# Changes to a minibinder against a Bacillus metallophosphoesterase

The target is a metallophosphoesterase from Bacillus sp. MUM 116, or possibly one domain of it.

Target sequence: MMIDPNQIFEQSKDVIVSNMGQEKVMLSIANGRYYNLGELGGDIWELLCEPKTINQLISELLEVYDVDRVQCEQQVSTFLRHLFEEQLIKFS

Starting binder sequence: SKKKSAEDLLAWLDRYRIATGEAEPSSPEEKEYVKEMLRVLITRIRKIIAALKAKAGEGEAEQYAEIDNLERTLERLEARLEALEAQ

All structures and outcomes here are computed predictions rather than assay measurements.

## 1. Positions 44, 48 and 77

With asparagine in place of Arg44, leucine in place of Ile48 and phenylalanine in place of Leu77, the binder is predicted to bind worse than the starting design, which remains the template. Asn44 hydrogen-bonds to target Ser18, where arginine packed, and the other replacements keep their predecessors' partners. Binder Tyr16, however, loses its hydrogen bond to target Glu86. No single change can be blamed.

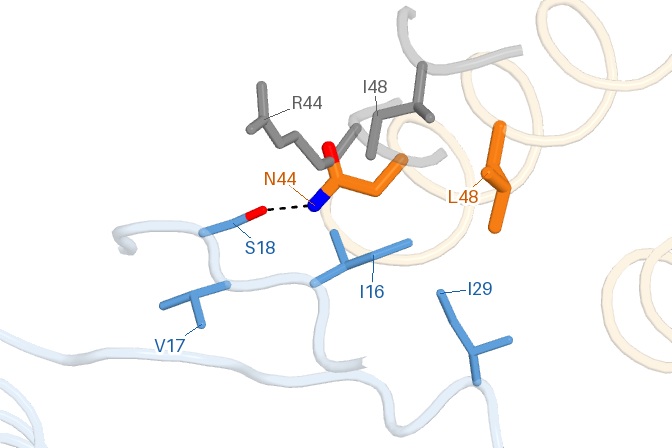
Asparagine in place of Arg44 and leucine in place of Ile48 near target Ile16 and Ser18, with old side chains gray, new ones orange and target residues blue. Only one of the repeated predictions is pictured each time, with dashes for its possible hydrogen bonds; the text counts only contacts that most of the models share.

## 2. Positions 4, 7 and 77

The predicted effect of arginine in place of Lys4, aspartate in place of Glu7 and tyrosine in place of Leu77 is strongly negative. In the template, Lys4 forms salt bridges with target Glu39 and Asp43, and Leu77 rests against target Tyr34. The variant cannot be placed reliably on the target, so the cause is unclear.

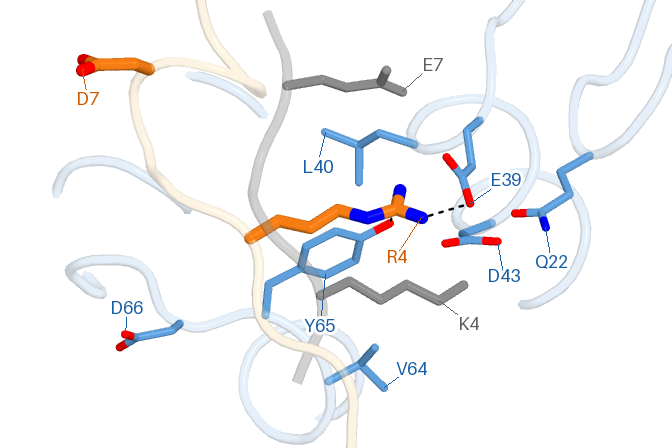
Arginine in place of Lys4 and aspartate in place of Glu7, with target Glu39, Leu40 and Asp43.

## 3. Position 38

Modelling suggests that isoleucine in place of Leu38 leaves the interface about as strong as before. This second-helix position loses its contact with target Tyr34, which is apparently dispensable. The template keeps leucine.

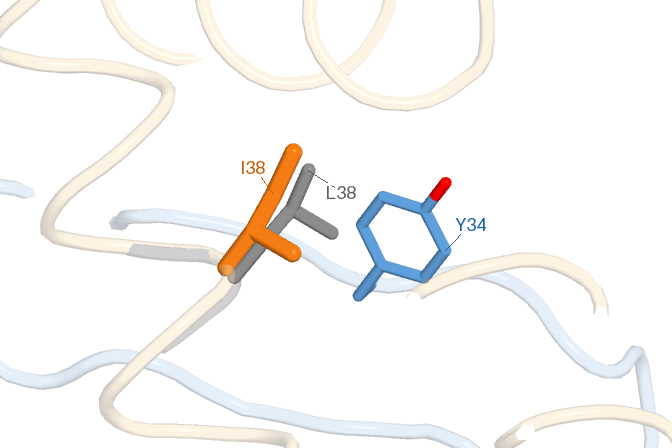
Isoleucine in place of Leu38, with target Tyr34.

## 4. Positions 3, 44 and 76

Where the binder has leucine in place of Lys3, phenylalanine in place of Arg44 and methionine in place of Arg76, its predicted affinity slips. In the template, Lys3 and Arg76 hydrogen-bond to the target backbone at Leu62 and Gly32, respectively. Replacing basic side chains with hydrophobic ones may forfeit such bonds, but the variant's pose is too uncertain to tell.

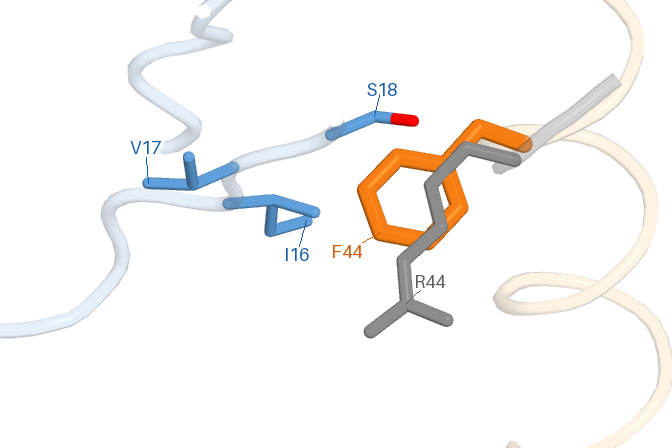
Phenylalanine in place of Arg44, with target Ile16, Val17 and Ser18.

## 5. Position 19

For the variant with glutamine in place of Ala19, predicted affinity rises relative to the template. Alanine, in the first helix, lay against target Tyr34 and made a backbone hydrogen bond to it, whereas glutamine only grazes target Arg33 and Tyr34. Binder Met37 gains contact with target Tyr34, but binder Trp12 loses several partners, so the contacts do not readily explain the gain. This variant becomes the template.

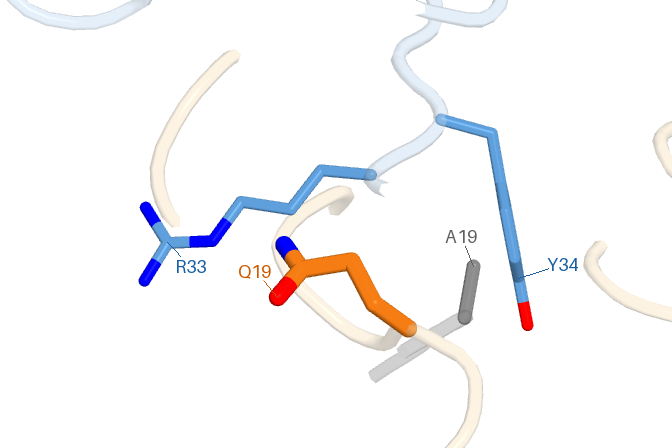
Glutamine in place of Ala19, with target Arg33 and Tyr34.

## 6. Position 34

With methionine in place of Val34, the binder is expected to bind about equally well. Valine only brushes target Tyr34 and methionine finds no lasting partner, so little is at stake. The change is not kept.

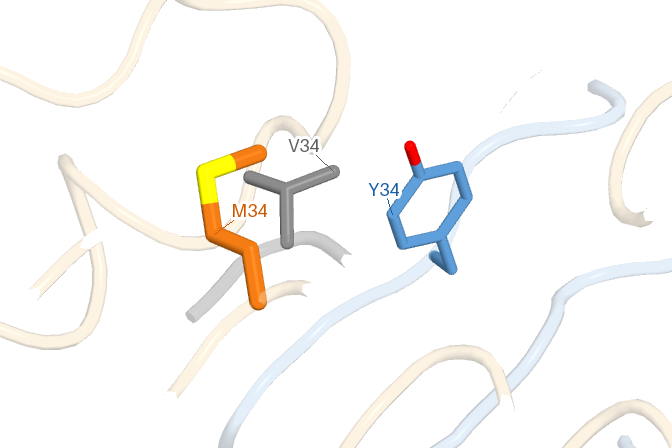
Methionine in place of binder Val34, with target Tyr34.

## 7. Position 37

The computed effect of lysine in place of Met37 is strongly negative. From the second helix, methionine covers Met20, Val25, Tyr34 and Asn36 on the target's strands, while lysine retains only Met20 and Val25. A charge is probably costly on this largely nonpolar patch, and a new salt bridge from binder Arg15 to target Glu23 does not compensate.

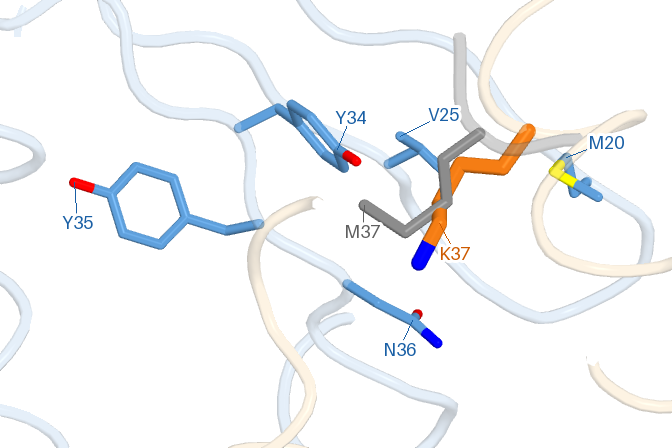
Lysine in place of Met37, with target Met20, Val25, Tyr34 and Asn36.

## 8. Positions 8, 40 and 44

The model indicates that glutamine in place of Asp8, leucine in place of Val40 and serine in place of Arg44 together weaken the interface. Position 8 stays clear of the target. Binder Leu40 keeps target Met20 but loses Val25, and the short Ser44 scarcely reaches target Ile16 and Ser18, against which arginine packed. Every variant replacing Arg44 so far fares worse, though always alongside other changes.

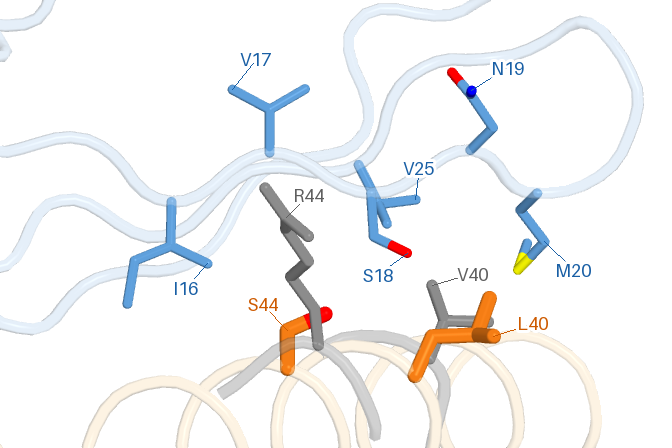
Leucine in place of Val40 and serine in place of Arg44, with target Ile16, Ser18, Met20 and Val25.

## 9. Positions 9 and 77

Where glutamate is in place of Leu9 and alanine in place of Leu77, predicted affinity is roughly preserved. Glu9 gives up packing on target Leu40 and sits near the like-charged target Glu39, while Ala77 hardly meets target Tyr34. Both look unfavorable, so the contacts leave this tolerance unexplained. The template is unchanged.

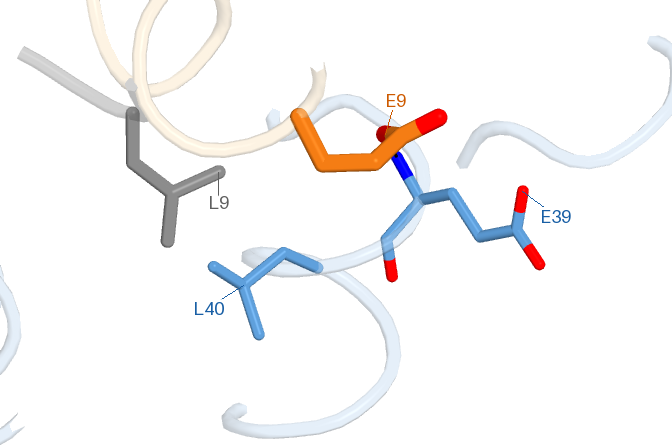
Glutamate in place of Leu9 near target Glu39 and Leu40, with the old binder laid onto the new pose.

## 10. Positions 10, 15 and 34

For the variant with lysine in place of Leu10, leucine in place of Arg15 and glutamate in place of Val34, computed affinity rises. Position 10 stays off the target, and Leu15 only skims target Asn36. Binder Glu34 packs against and hydrogen-bonds to target Tyr34, which valine merely brushed. Binder Arg17 and Gln19 also gain backbone-to-backbone hydrogen bonds with target Asn36 and Tyr34, respectively. Better bonding along this strand may explain the gain, and all three changes enter the template.

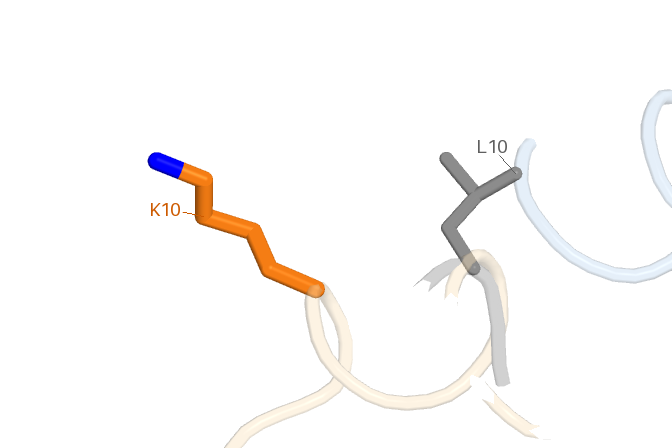
Lysine in place of Leu10, with the old binder laid onto the new pose and no target residue near enough to draw.

## 11. Positions 45 and 73

With threonine in place of Ile45 and tyrosine in place of Thr73, the binder is predicted to bind better. Position 45 loses target Ile16. In the third helix, position 73 exchanges target Leu27 for Gly32, Arg33 and Tyr34, and hydrogen-bonds to the backbone of the last. A ring with a hydroxyl plausibly suits this strand, offering both surface and a polar group.

The pose also shifts. Binder Trp12 reaches target Ile44, Gln19 bonds to the target backbone at Asn36, and Lys3 releases target Leu62, Glu63 and Tyr65. Both changes are carried forward, with neither tested alone.

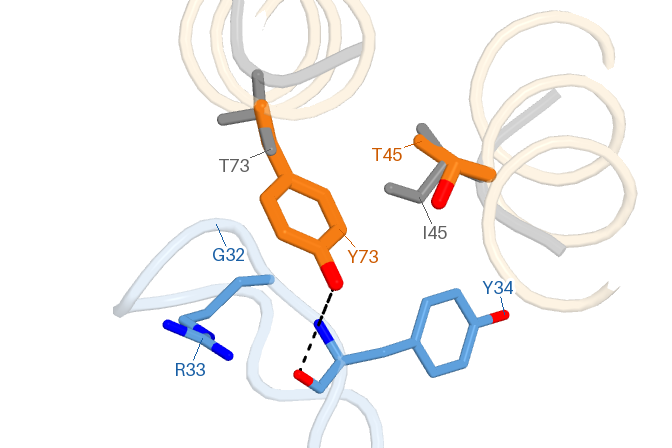
Tyrosine in place of Thr73 and threonine in place of Ile45 near target Gly32, Arg33 and Tyr34, with the old binder laid onto the new pose.

## 12. Positions 4, 12 and 59

The modelled effect of leucine in place of Lys4, tyrosine in place of Trp12 and aspartate in place of Gly59 is negative. Leu4 trades the salt bridge to target Glu39 for packing on target Val67, and position 59 stays away from the interface. Tryptophan, in the first helix, lay against target Leu40, Gly41, Ile44 and Phe79 and bonded to the backbone of target Leu37. Tyrosine keeps only Leu40 in a shifted pose, making it the likeliest cause.

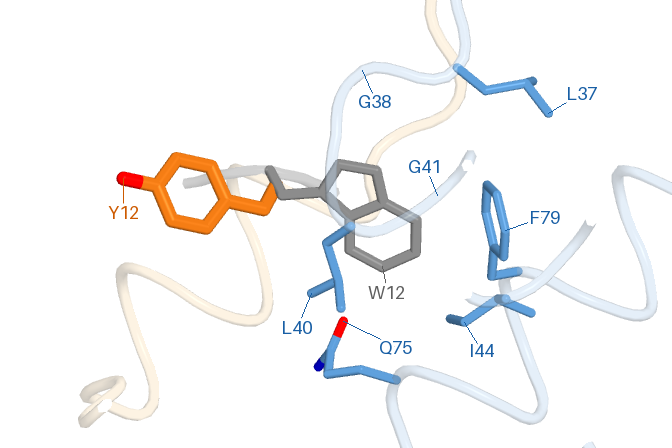
Tyrosine in place of Trp12, with target Leu37, Leu40, Gly41, Ile44 and Phe79.

## 13. Position 13

Modelling indicates that glycine in place of Leu13 greatly weakens the interface. Leucine packs against Gln75, Thr78 and Phe79 on a target helix, and glycine has no side chain to do so. The pose moves, and neighboring binder Trp12 loses its backbone partner at target Leu37. Glycine may also destabilize the binder's first helix.

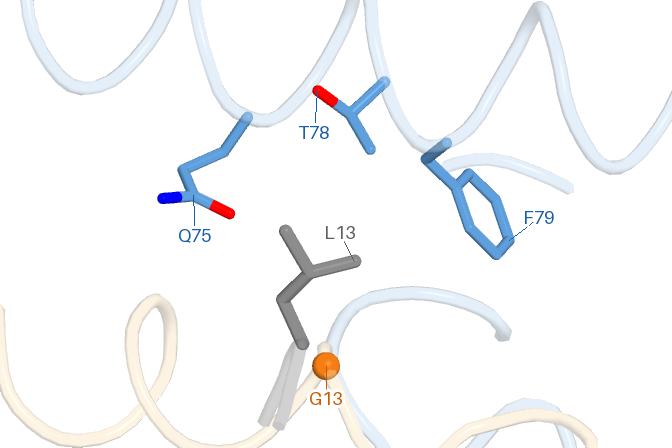
Glycine in place of Leu13, with target Gln75, Thr78 and Phe79.

## 14. Position 12

Where tyrosine in place of Trp12 is the only change, predicted affinity drops sharply. Tyrosine makes no lasting target contact, and binder Lys3 regains the partners it released in round 11, suggesting a drift toward the earlier pose. Aromatic character is apparently not enough: the larger indole and its hydrogen-bond donor seem to fit this site better.

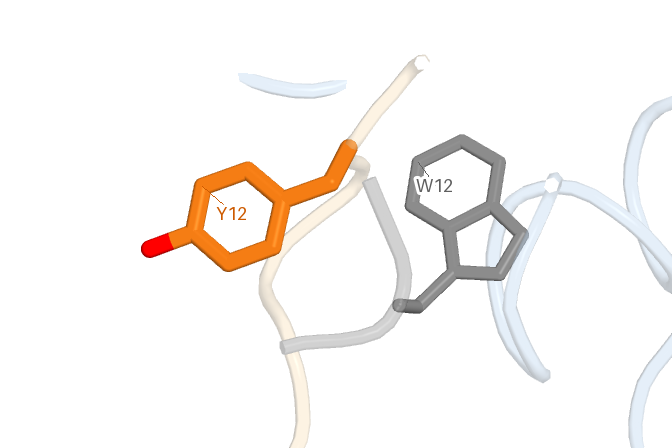
Tyrosine in place of Trp12, with the old binder laid onto the new pose and no target residue near enough to draw.

## 15. Position 37

For the variant with alanine in place of Met37, expected affinity falls far below the template's. Methionine now rests on target Met20 and Asn36, whereas alanine only grazes target Met20 and Val25. The pose shifts, and binder Gln19 loses its bond to the target backbone at Asn36. Together with the lysine result, this suggests a need for both length and nonpolar character.

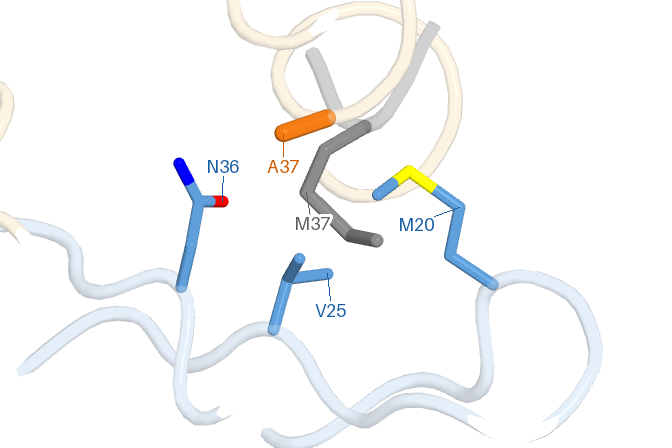
Alanine in place of Met37 near target Met20, Val25 and Asn36, with the old binder laid onto the new pose.

## 16. Position 13

With alanine in place of Leu13, the binder is predicted to bind worse. As with glycine, contact with target Gln75, Thr78 and Phe79 disappears, the pose shifts and binder Trp12 loses its hydrogen bond. Alanine favors helices, which may explain the milder penalty, but leucine's bulk appears to matter in itself.

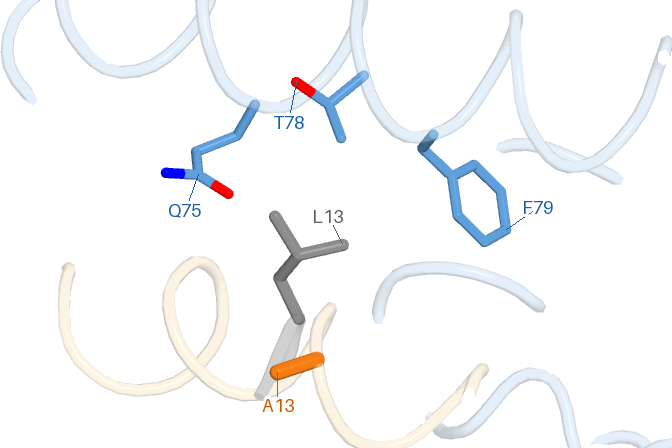
Alanine in place of Leu13, with target Gln75, Thr78 and Phe79.

## 17. Positions 12, 37 and 73

The predicted effect of isoleucine in place of Trp12, leucine in place of Met37 and tryptophan in place of Tyr73 is strongly negative. In a shifted pose, Ile12 retains only target Leu40. Binder Leu37 leaves target Met20 for Val25 and Tyr34 while keeping Asn36. Trp73 meets target Ile29 and Gly32 but lacks tyrosine's bond to the target backbone. The loss at position 12 echoes round 14, although any of the changes could contribute.

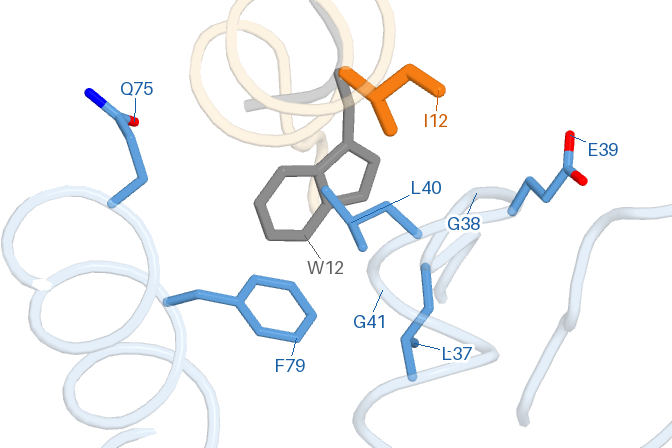
Isoleucine in place of Trp12, with target Leu37, Leu40, Gly41 and Phe79.

## 18. Positions 4, 6 and 11

The model suggests that leucine in place of Lys4, serine in place of Ala6 and aspartate in place of Ala11 together strengthen the interface. Leu4, in the binder's opening loop, gives up the salt bridge to target Glu39 and adds packing on target Val67, while keeping Tyr65 and the backbone bond to Asp66. Ser6 settles against target Gln71, which alanine only brushed, and Asp11 has no lasting partner. Binder Gln19 and Thr20 gain hydrogen bonds to target Tyr34 and Arg33, respectively.

Leu4 makes the same contacts as in round 12, which supports attributing that loss to Tyr12, but its share of this gain is unknown. All three changes are kept.

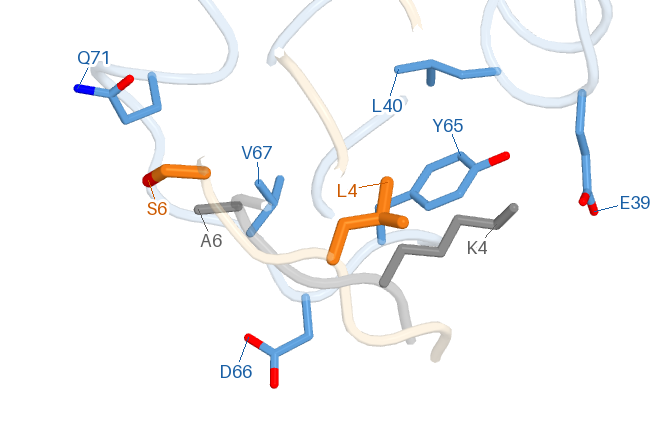
Leucine in place of Lys4 and serine in place of Ala6, with target Glu39, Tyr65, Asp66, Val67 and Gln71.

## Final design

The best design comes from round 18 and also carries the changes of rounds 5, 10 and 11. It is predicted to bind far better than the starting design, with a confidently modelled interface.

Final binder sequence: SKKLSSEDLKDWLDLYRIQTGEAEPSSPEEKEYEKEMLRVLITRTRKIIAALKAKAGEGEAEQYAEIDNLERYLERLEARLEALEAQ

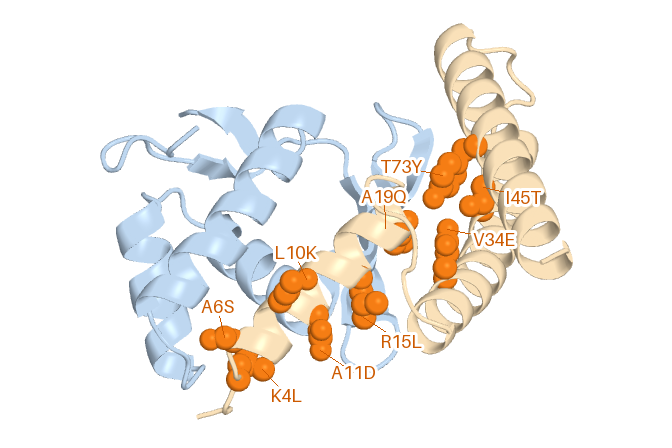
The final complex, with the target pale blue, the binder pale orange and side chains that differ from the start as orange spheres.

## What the target asks of a binder

The predictions favor bulky hydrophobic side chains on the binder's first helix, facing the target's helices. Tryptophan at position 12 covers target Leu40, Gly41, Ile44 and Phe79 and bonds to the backbone of target Leu37, while leucine at 13 packs on target Gln75, Thr78 and Phe79. Across the target's strands, they favor the long, uncharged methionine at binder position 37, against target Met20 and Asn36.

They also favor hydrogen bonding along the target strand from Arg33 to Asn36, supplied by binder Gln19, Thr20 and Tyr73. Of these, only the change to Gln19 is tested alone. On combined changes only, arginine seems worth keeping at binder position 44, near target Ser18, and leucine at 4 suits target Tyr65 and Val67. In the final model, binder Lys2 provides the salt bridge to target Glu39.

The changes to avoid, according to these predictions, are a smaller side chain at binder position 12 or 13, even an aromatic one at 12, and a short or positively charged one at 37.